# Nanobody variants against a PIN domain-containing protein

A methionine on one of the target's helices is the landmark of this site, with several CDR3 side chains of the starting nanobody gathered around it. The target is a PIN domain-containing protein, and the nearby surface mixes nonpolar residues with acids and lysines.

Target sequence: MQQVLIDACGWVACIDAKLNIDQAMETLLGPCEWLLLPSVFDELNRLQEDRGRAKPLLLNMLEAKSTRVEDESRSHTDDALLSHAQEHGCAVLTVDTELKRRLYEANVQVIEVRQNNRLHLIDSL

Starting nanobody (VHH): QLQLVESGGGLVQAGGSMRLSCAASRNISGLWMGWHRQAPGKQRELVAKIIRGYTNYADSVKGRFTISRDNTKNTVYLQMNSLKVEDTAVYYCAAADFGLWEFYWGQGTQVTVSS

The predicted pose of the binder on its target:
């Protein structure tokens, strides 16, 4: 089963695009397991506080869908995502331009949300 | 608007078994379904989940707990075997509709495992 690390900006992009993320991920990769680092969830909680109740990030849905994994790297979130993806062969969902570059150069599969509100595997920068 | 009602909780001896049920007020086909638990003084944690026949479990319950669904009855089950005192918690049924971006909780059912 393919494992996918969820970056905070990737989750926000899926919500803003109103994607059916289960269906979209299965269409793209087949059955997959969503992985959630503690630092990503902490970042999303802070973002939820800033957005207020009118623009929910639906963090209960993310928490219910994902499997919590430990951050053994003790690094910044982007470094932790890269390290975990390399160690375990995970794909990463993100729209952060710099993180996408780092992941691509490390031969990690990257999933992004594009303008047409669809998920896409990056095959070039 | 989806209502979830848990049942089947209660008191059980360690090493025993118990089956929880979660009745939904409408069709649950295609929905993500899960069971969470919250022990006194602890954060609520996901223990089991199911979508389209794919299941996943928390490490603490793997091999002891089984989630299943009966779409004809709009019901999700949690079979709990080899129960431990550490399994004592309020158990909550949950559902997520990623097409509509809606999340639902039940009110919970108490499970108490005595030594």
């Amino acid at each position: 089963m393919q494992q996918v690390l969820i970056d905070a900006c990737g989750w926000v992009a899926c919500i803003d695009a109103k994607l059916n993320i289960d269906q979209a991920m299965e269409t793209l990769l087949g059955p997959c397991e969503w992985l959630l680092l503690p630092s990503v969830f902490d970042e999303l909680n802070r973002l939820q506080e800033d957005r207020g109740r009118a623009k929910p990030l639906l963090l209960n849905m993310l928490e219910a869908k994902s499997t919590r994994v430990e951050d053994e790297s003790r690094s910044h979130t982007d470094d932790a995502l890269l390290s975990h993806a390399q160690e375990h062969g995970c794909a990463v969902l993100t729209v952060d331009t710099e993180l996408k570059r780092r992941l691509y150069e490390a031969n990690v599969q990257v999933i992004e949300v594009r303008q047409n509100n669809r998920l896409h595997l990056i095959d070039s920068l | 608007q989806l209502q979830l009602v848990e049942s089947g909780g209660g008191l059980v001896q360690a090493g025993g078994s118990m089956r929880l049920s979660c009745a939904a007020s409408r069709n649950i086909s295609g929905l993500w379904m899960g069971w969470h638990r919250q022990a006194p003084g602890k954060q609520r944690e996901l223990v089991a989940k199911i979508i389209r026949g794919y299941t996943n479990y928390a490490d603490s319950v793997k091999g002891r707990f089984t989630i299943s669904r009966d779409n004809t009855k709009n019901t999700v089950y949690l079979q709990m075997n080899s129960l431990k005192v550490e399994d004592t918690a309020v158990y909550y049924c949950a559902a997520a509709d990623f097409g509509l971006w809606e999340f639902y909780w039940g009110q919970g059912t108490q499970v108490t495992v005595s030594s």

The structures and binding outcomes here are all computed predictions, with no affinity measurement behind them. Numbering runs sequentially along each chain rather than following an antibody scheme, and the methionine is target M61. Each variant is built on and compared with the baseline, meaning the best design so far. All substitutions are in the binder.

## 1. R to W at position 52

With R to W at position 52 in CDR2, the nanobody is predicted to bind far better. The arginine forms a salt bridge with target E26, whereas the tryptophan has no stable partner, so its own contacts don't explain the gain.

The pose shifts, however. Binder W32 gains a hydrogen bond to the backbone of target A64, binder L46 meets target E63, and binder F98 reaches A64. In exchange, binder W32, F98 and W101 lose their packing on target K65, W34 and I15, respectively. The benefit may come from this reseating. The variant becomes the baseline.

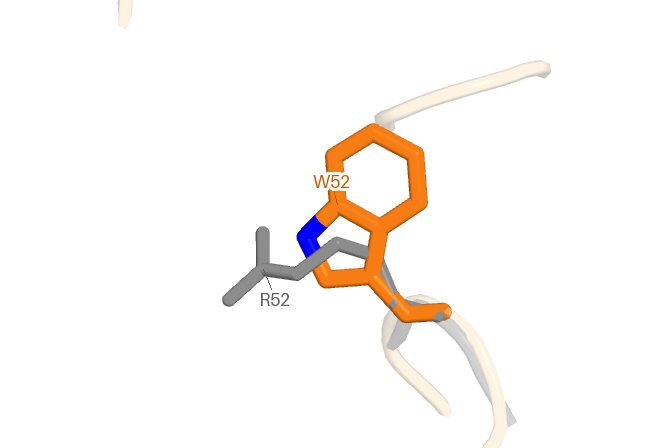
R to W at position 52, with the old binder laid onto the new pose, the old side chain gray and the new one orange; target residues, blue in close-ups, are too distant to be drawn. Throughout, dashed lines are the polar contacts of just the one model drawn; only those that persist from model to model count as bonds in the text.

## 2. A to R at position 96

A to R at position 96 in CDR3 gives a much poorer predicted binder. The alanine rests against target M61, and with arginine the complex can no longer be modelled reliably. A long, charged side chain probably cannot fit where a methyl group meets the methionine. A96 stays.

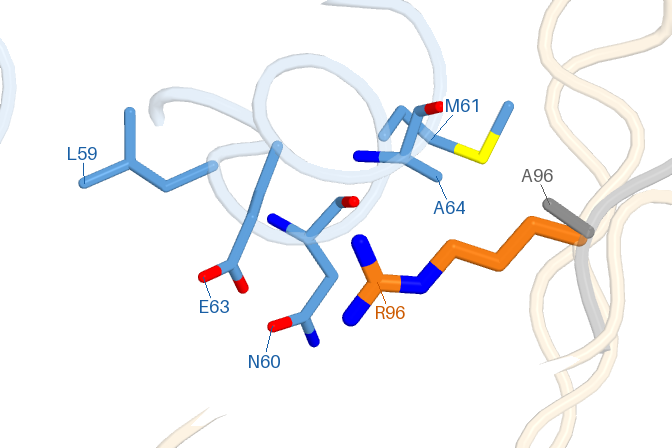
A to R at position 96, laid onto the baseline pose beside target L59, N60, M61, E63 and A64.

## 3. I to D at position 51

After I to D at position 51 in CDR2, the modelled interaction gets much stronger. In the baseline, the isoleucine makes no lasting contact with the target. The aspartate packs against target K65 and forms a salt bridge with it, which apparently outweighs the like charge of nearby target D22.

The pose moves again. Binder K49 gains hydrogen bonds to the backbone of target A64 and K65, and binder W32 returns to K65. Binder L46, A96 and F98 lose their packing on target E63, M61 and A64, respectively. D51 is carried forward alongside W52.

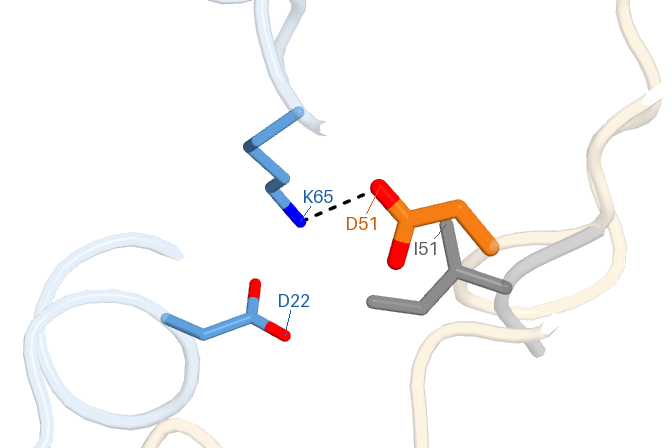
I to D at position 51 near target D22 and K65, with the old binder laid onto the new pose.

## 4. D to N at position 51 and W to R at position 52

Combining D to N at position 51 with W to R at position 52 is predicted to be very harmful. The neutral asparagine hydrogen-bonds to target D22 but gives up the K65 salt bridge. In the current baseline, W52 hydrogen-bonds to target D22 and lies along the helical residues D22, Q23 and E26. Arginine instead forms salt bridges with D22 and E26 and packs only on E26.

Those ion pairs, plus a new contact between binder F103 and target N60, evidently don't compensate. Either substitution, or both, could be responsible, and neither is kept.

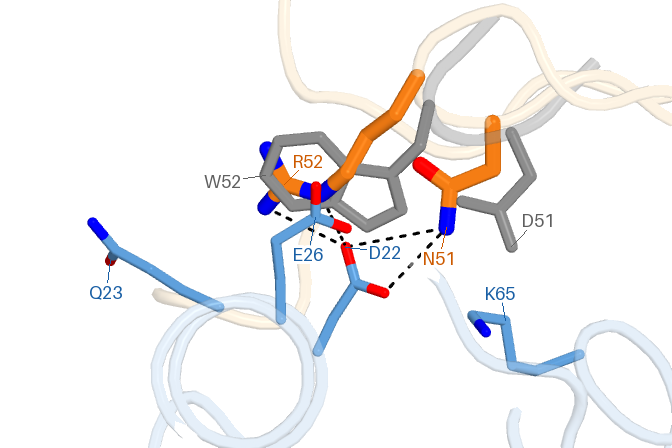
D to N at position 51 and W to R at position 52, with target D22, Q23, E26 and K65.

## 5. F to I at position 98

The variant with F to I at position 98 in CDR3 is expected to be a far weaker binder. The phenylalanine sits among target D22, W34, M61 and K65, while the isoleucine variant has no dependable binding pose. Isoleucine is hydrophobic too, but its shorter, branched shape probably cannot span the same space. The baseline keeps F98.

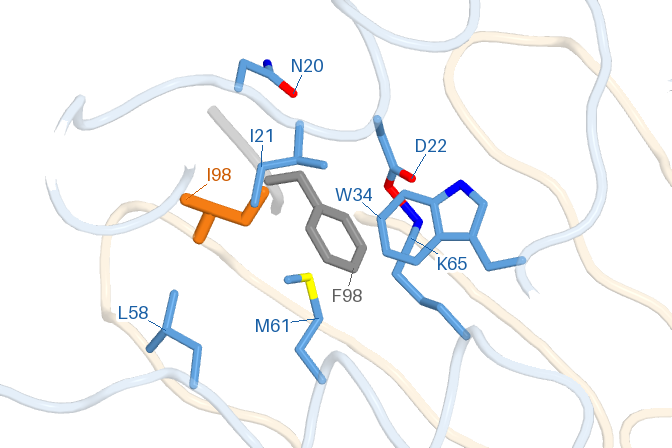
F to I at position 98, with surrounding target residues including D22, W34, M61 and K65.

## 6. D to M at position 51

D to M at position 51 makes the modelled interaction much weaker. Methionine cannot replace the aspartate's salt bridge to target K65, and no convincing complex emerges. Removing the like charge beside target D22 seems to be worth less than keeping that ion pair, so D51 remains.

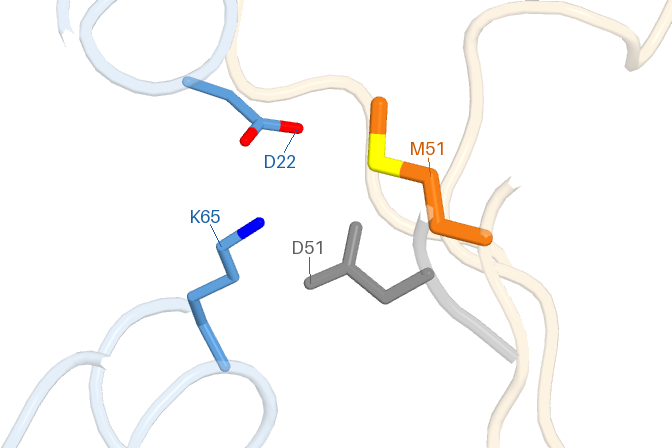
D to M at position 51, overlaid on the baseline pose with target D22 and K65.

## 7. K to W at position 49

With K to W at position 49 in CDR2, the design is predicted to bind far worse. The lysine donates hydrogen bonds to the backbone of target A64 and K65, at the end of a helix, where exposed carbonyls generally suit a positive group. The tryptophan instead lies against target E105 in a different pose. A bulky ring likely cannot stand in for the slender lysine, and it is not retained.

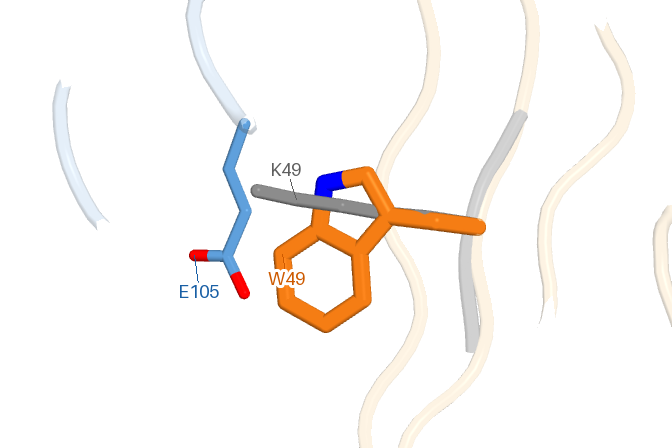
K to W at position 49 with target E105, the old binder laid onto the new pose.

## 8. D to V at position 51

D to V at position 51 yields a far poorer predicted binder. The aspartate's pairing with target K65 is removed, and the nanobody's placement becomes uncertain. Valine and methionine differ in size and shape yet fare alike, which points to the missing carboxylate as their shared problem. The baseline is unchanged.

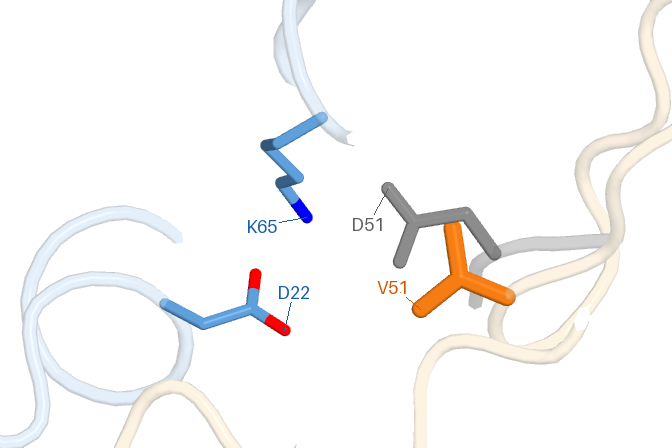
D to V at position 51, placed on the baseline pose next to target D22 and K65.

## 9. E to L at position 102

E to L at position 102 in CDR3 is predicted to be strongly harmful. The glutamate only grazes target M61, yet the leucine variant cannot be placed with confidence. So slight a contact doesn't explain the loss, although E102 might help maintain the loop's shape. It stays in the baseline.

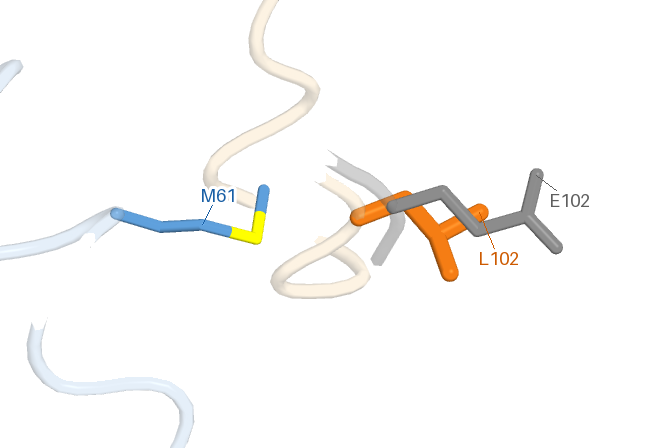
E to L at position 102, laid onto the baseline pose near target M61.

## 10. D to T at position 97

Following D to T at position 97 in CDR3, the nanobody is expected to be a much weaker binder. The aspartate has only marginal contact with target M61, and threonine leaves the binding pose unresolved. Again the contacts offer little explanation. D97 may help position neighbouring binder F98, and it is retained.

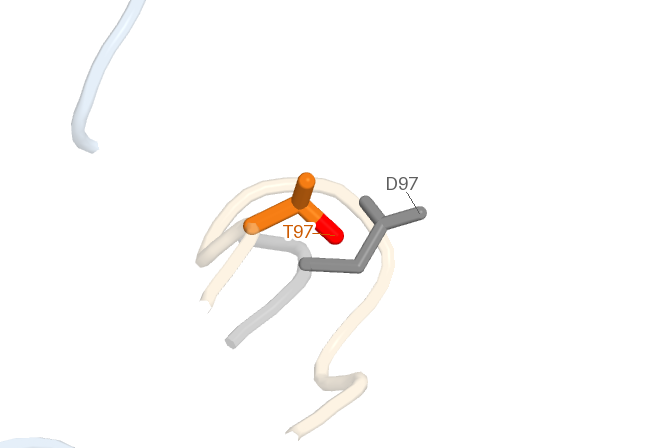
D to T at position 97, with no target residue close enough to be drawn.

## 11. F to T at position 98

F to T at position 98 leaves a design predicted to bind much worse. The ring that packs on target D22, W34, M61 and K65 is gone, and no reliable pose is found. Threonine, being small and partly polar, probably leaves that space underfilled. The variant is dropped.

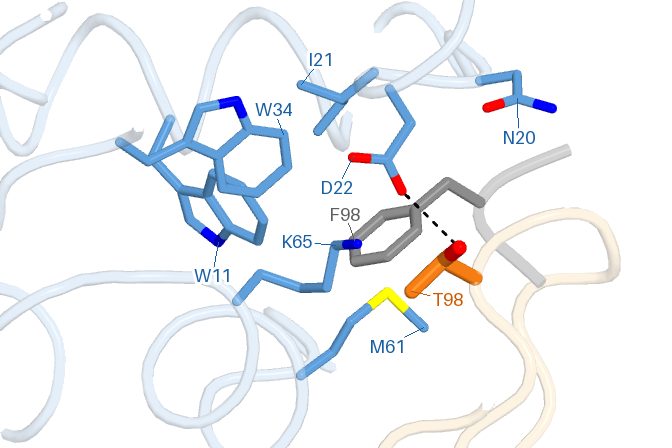
F to T at position 98, among target residues including W11, D22, W34, M61 and K65.

## 12. F to L at position 98

With F to L at position 98, the modelled interaction gets far weaker. Leucine is often a conservative replacement, but here the ring's packing against target W34 and M61 gives way to an uncertain complex. Together with the isoleucine result, this suggests that the site needs the ring's size and flatness as well as its hydrophobicity. F98 is kept.

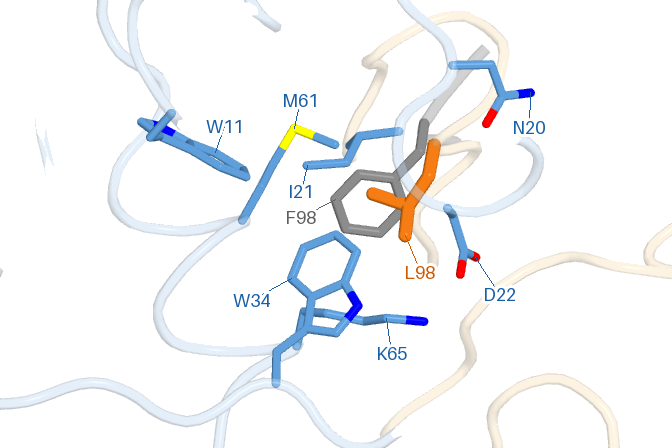
F to L at position 98, overlaid on the baseline pose with target residues including W11, D22, W34, M61 and K65.

## 13. F to Y at position 98 and E to T at position 102

Pairing F to Y at position 98 with E to T at position 102 produces a much poorer predicted binder. There is no trustworthy pose from which to read new contacts. Tyrosine's hydroxyl may fit badly where F98 meets target W34 and M61, but replacing E102 is already costly in variant 9. The two effects can't be separated, and the baseline stands.

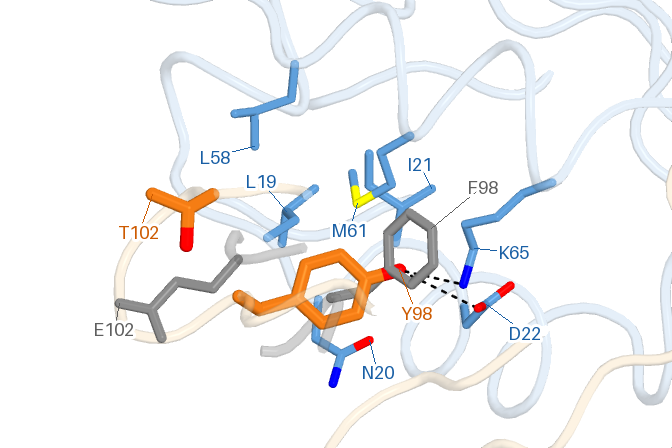
F to Y at position 98 and E to T at position 102, with target residues including I21, D22, L58, M61 and K65.

## 14. N to R at position 56 and W to F at position 101

Together, N to R at position 56 in CDR2 and W to F at position 101 in CDR3 are predicted to be helpful. The asparagine has no consistent target contact, whereas the longer arginine forms a salt bridge with E33 on a target strand.

Binder W101 packs on target W11, I15, K18, L19, I21, L58 and M61, and hydrogen-bonds to the L19 backbone. The smaller phenylalanine keeps only the packing on K18, L19 and L58. The new salt bridge may outweigh the reduced footprint, or the smaller ring may sit more comfortably. Neither substitution is tested alone, and both enter the baseline.

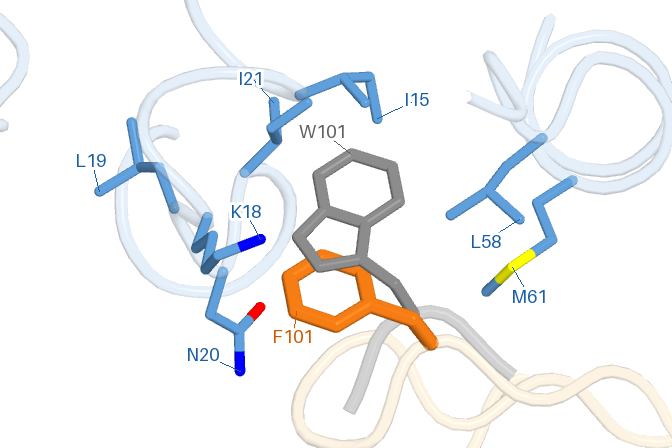
W to F at position 101, with target residues including I15, K18, L19, I21, L58 and M61.

## 15. R to K at position 56 and F to Y at position 98

The variant carrying R to K at position 56 and F to Y at position 98 is predicted to bind far worse. In the baseline, R56 pairs with target E33 and F98 nestles against target W34 and M61, but this variant has no well-defined pose. Lysine keeps the charge, with less reach and a different hydrogen-bonding geometry. Tyrosine is suspect because it also appears in variant 13, though it is never isolated. Neither is adopted.

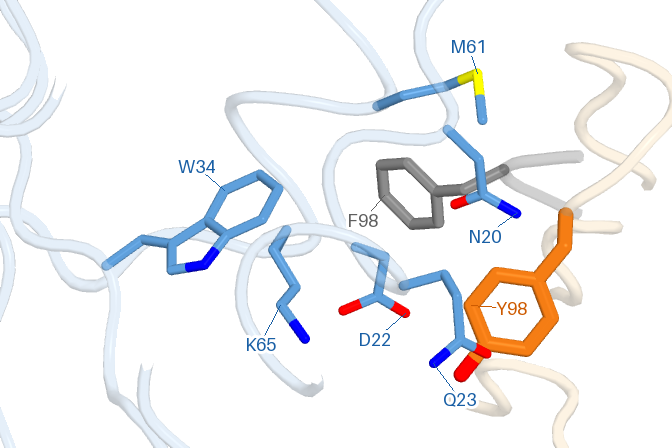
F to Y at position 98, laid onto the baseline pose with target N20, D22, Q23, W34, M61 and K65.

## 16. D to E at position 51 and F to E at position 101

D to E at position 51 plus F to E at position 101 is expected to give a far weaker binder. The complex cannot be modelled with confidence. E51 keeps the charge that pairs with target K65, but its extra length may spoil the geometry. E101 puts an acid where a ring meets target K18, L19 and L58, probably a poor match for the leucines. Either could account for the loss, and both are discarded.

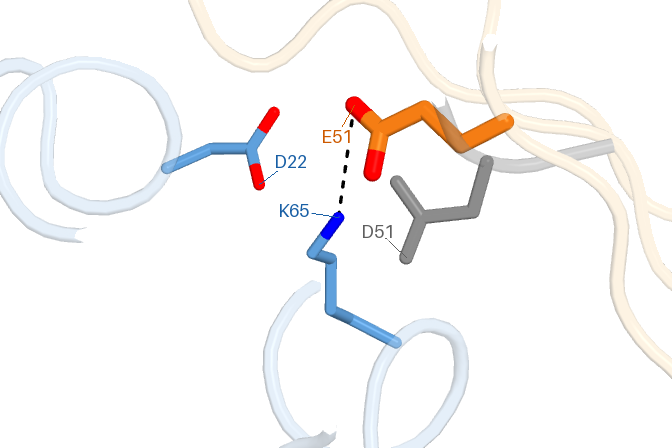
D to E at position 51, with target D22 and K65.

## The best design and what the target wants

Variant 14 ranks highest and is predicted to bind far better than the start. It carries I to D at position 51, R to W at position 52, N to R at position 56 and W to F at position 101.

Final sequence: QLQLVESGGGLVQAGGSMRLSCAASRNISGLWMGWHRQAPGKQRELVAKIDWGYTRYADSVKGRFTISRDNTKNTVYLQMNSLKVEDTAVYYCAAADFGLFEFYWGQGTQVTVSS

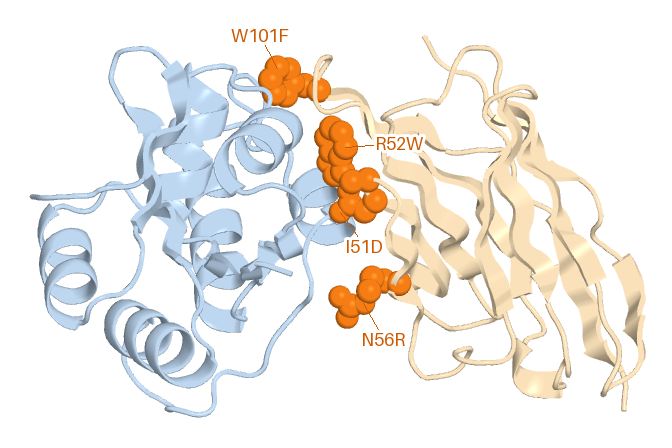
The whole final complex, with the target pale blue, the binder pale orange and the side chains that differ from the start as orange spheres.

In CDR3, the predictions favor aromatic packing around target M61 and the nearby loops. Phenylalanine is preferred at position 98, while binder F101 covers target K18, L19 and L58. Binder F103 lies on target N60, M61 and A64. Outside that loop, binder W32 meets target A64 and binder Y54 meets target M1 and P31, although F103, W32 and Y54 are never varied.

In CDR2, they favor lysine at 49 for the backbone of target A64 and K65, aspartate at 51 for the K65 side chain, and tryptophan at 52 along target D22, Q23 and E26. Arginine at 56, reaching target E33, is favored in combination with F101.

The predictions argue against smaller nonaromatic residues at 98, nonpolar ones at 51, tryptophan at 49 and arginine at 96. They also favor leaving binder D97 and E102 alone, even though both hardly contact the target.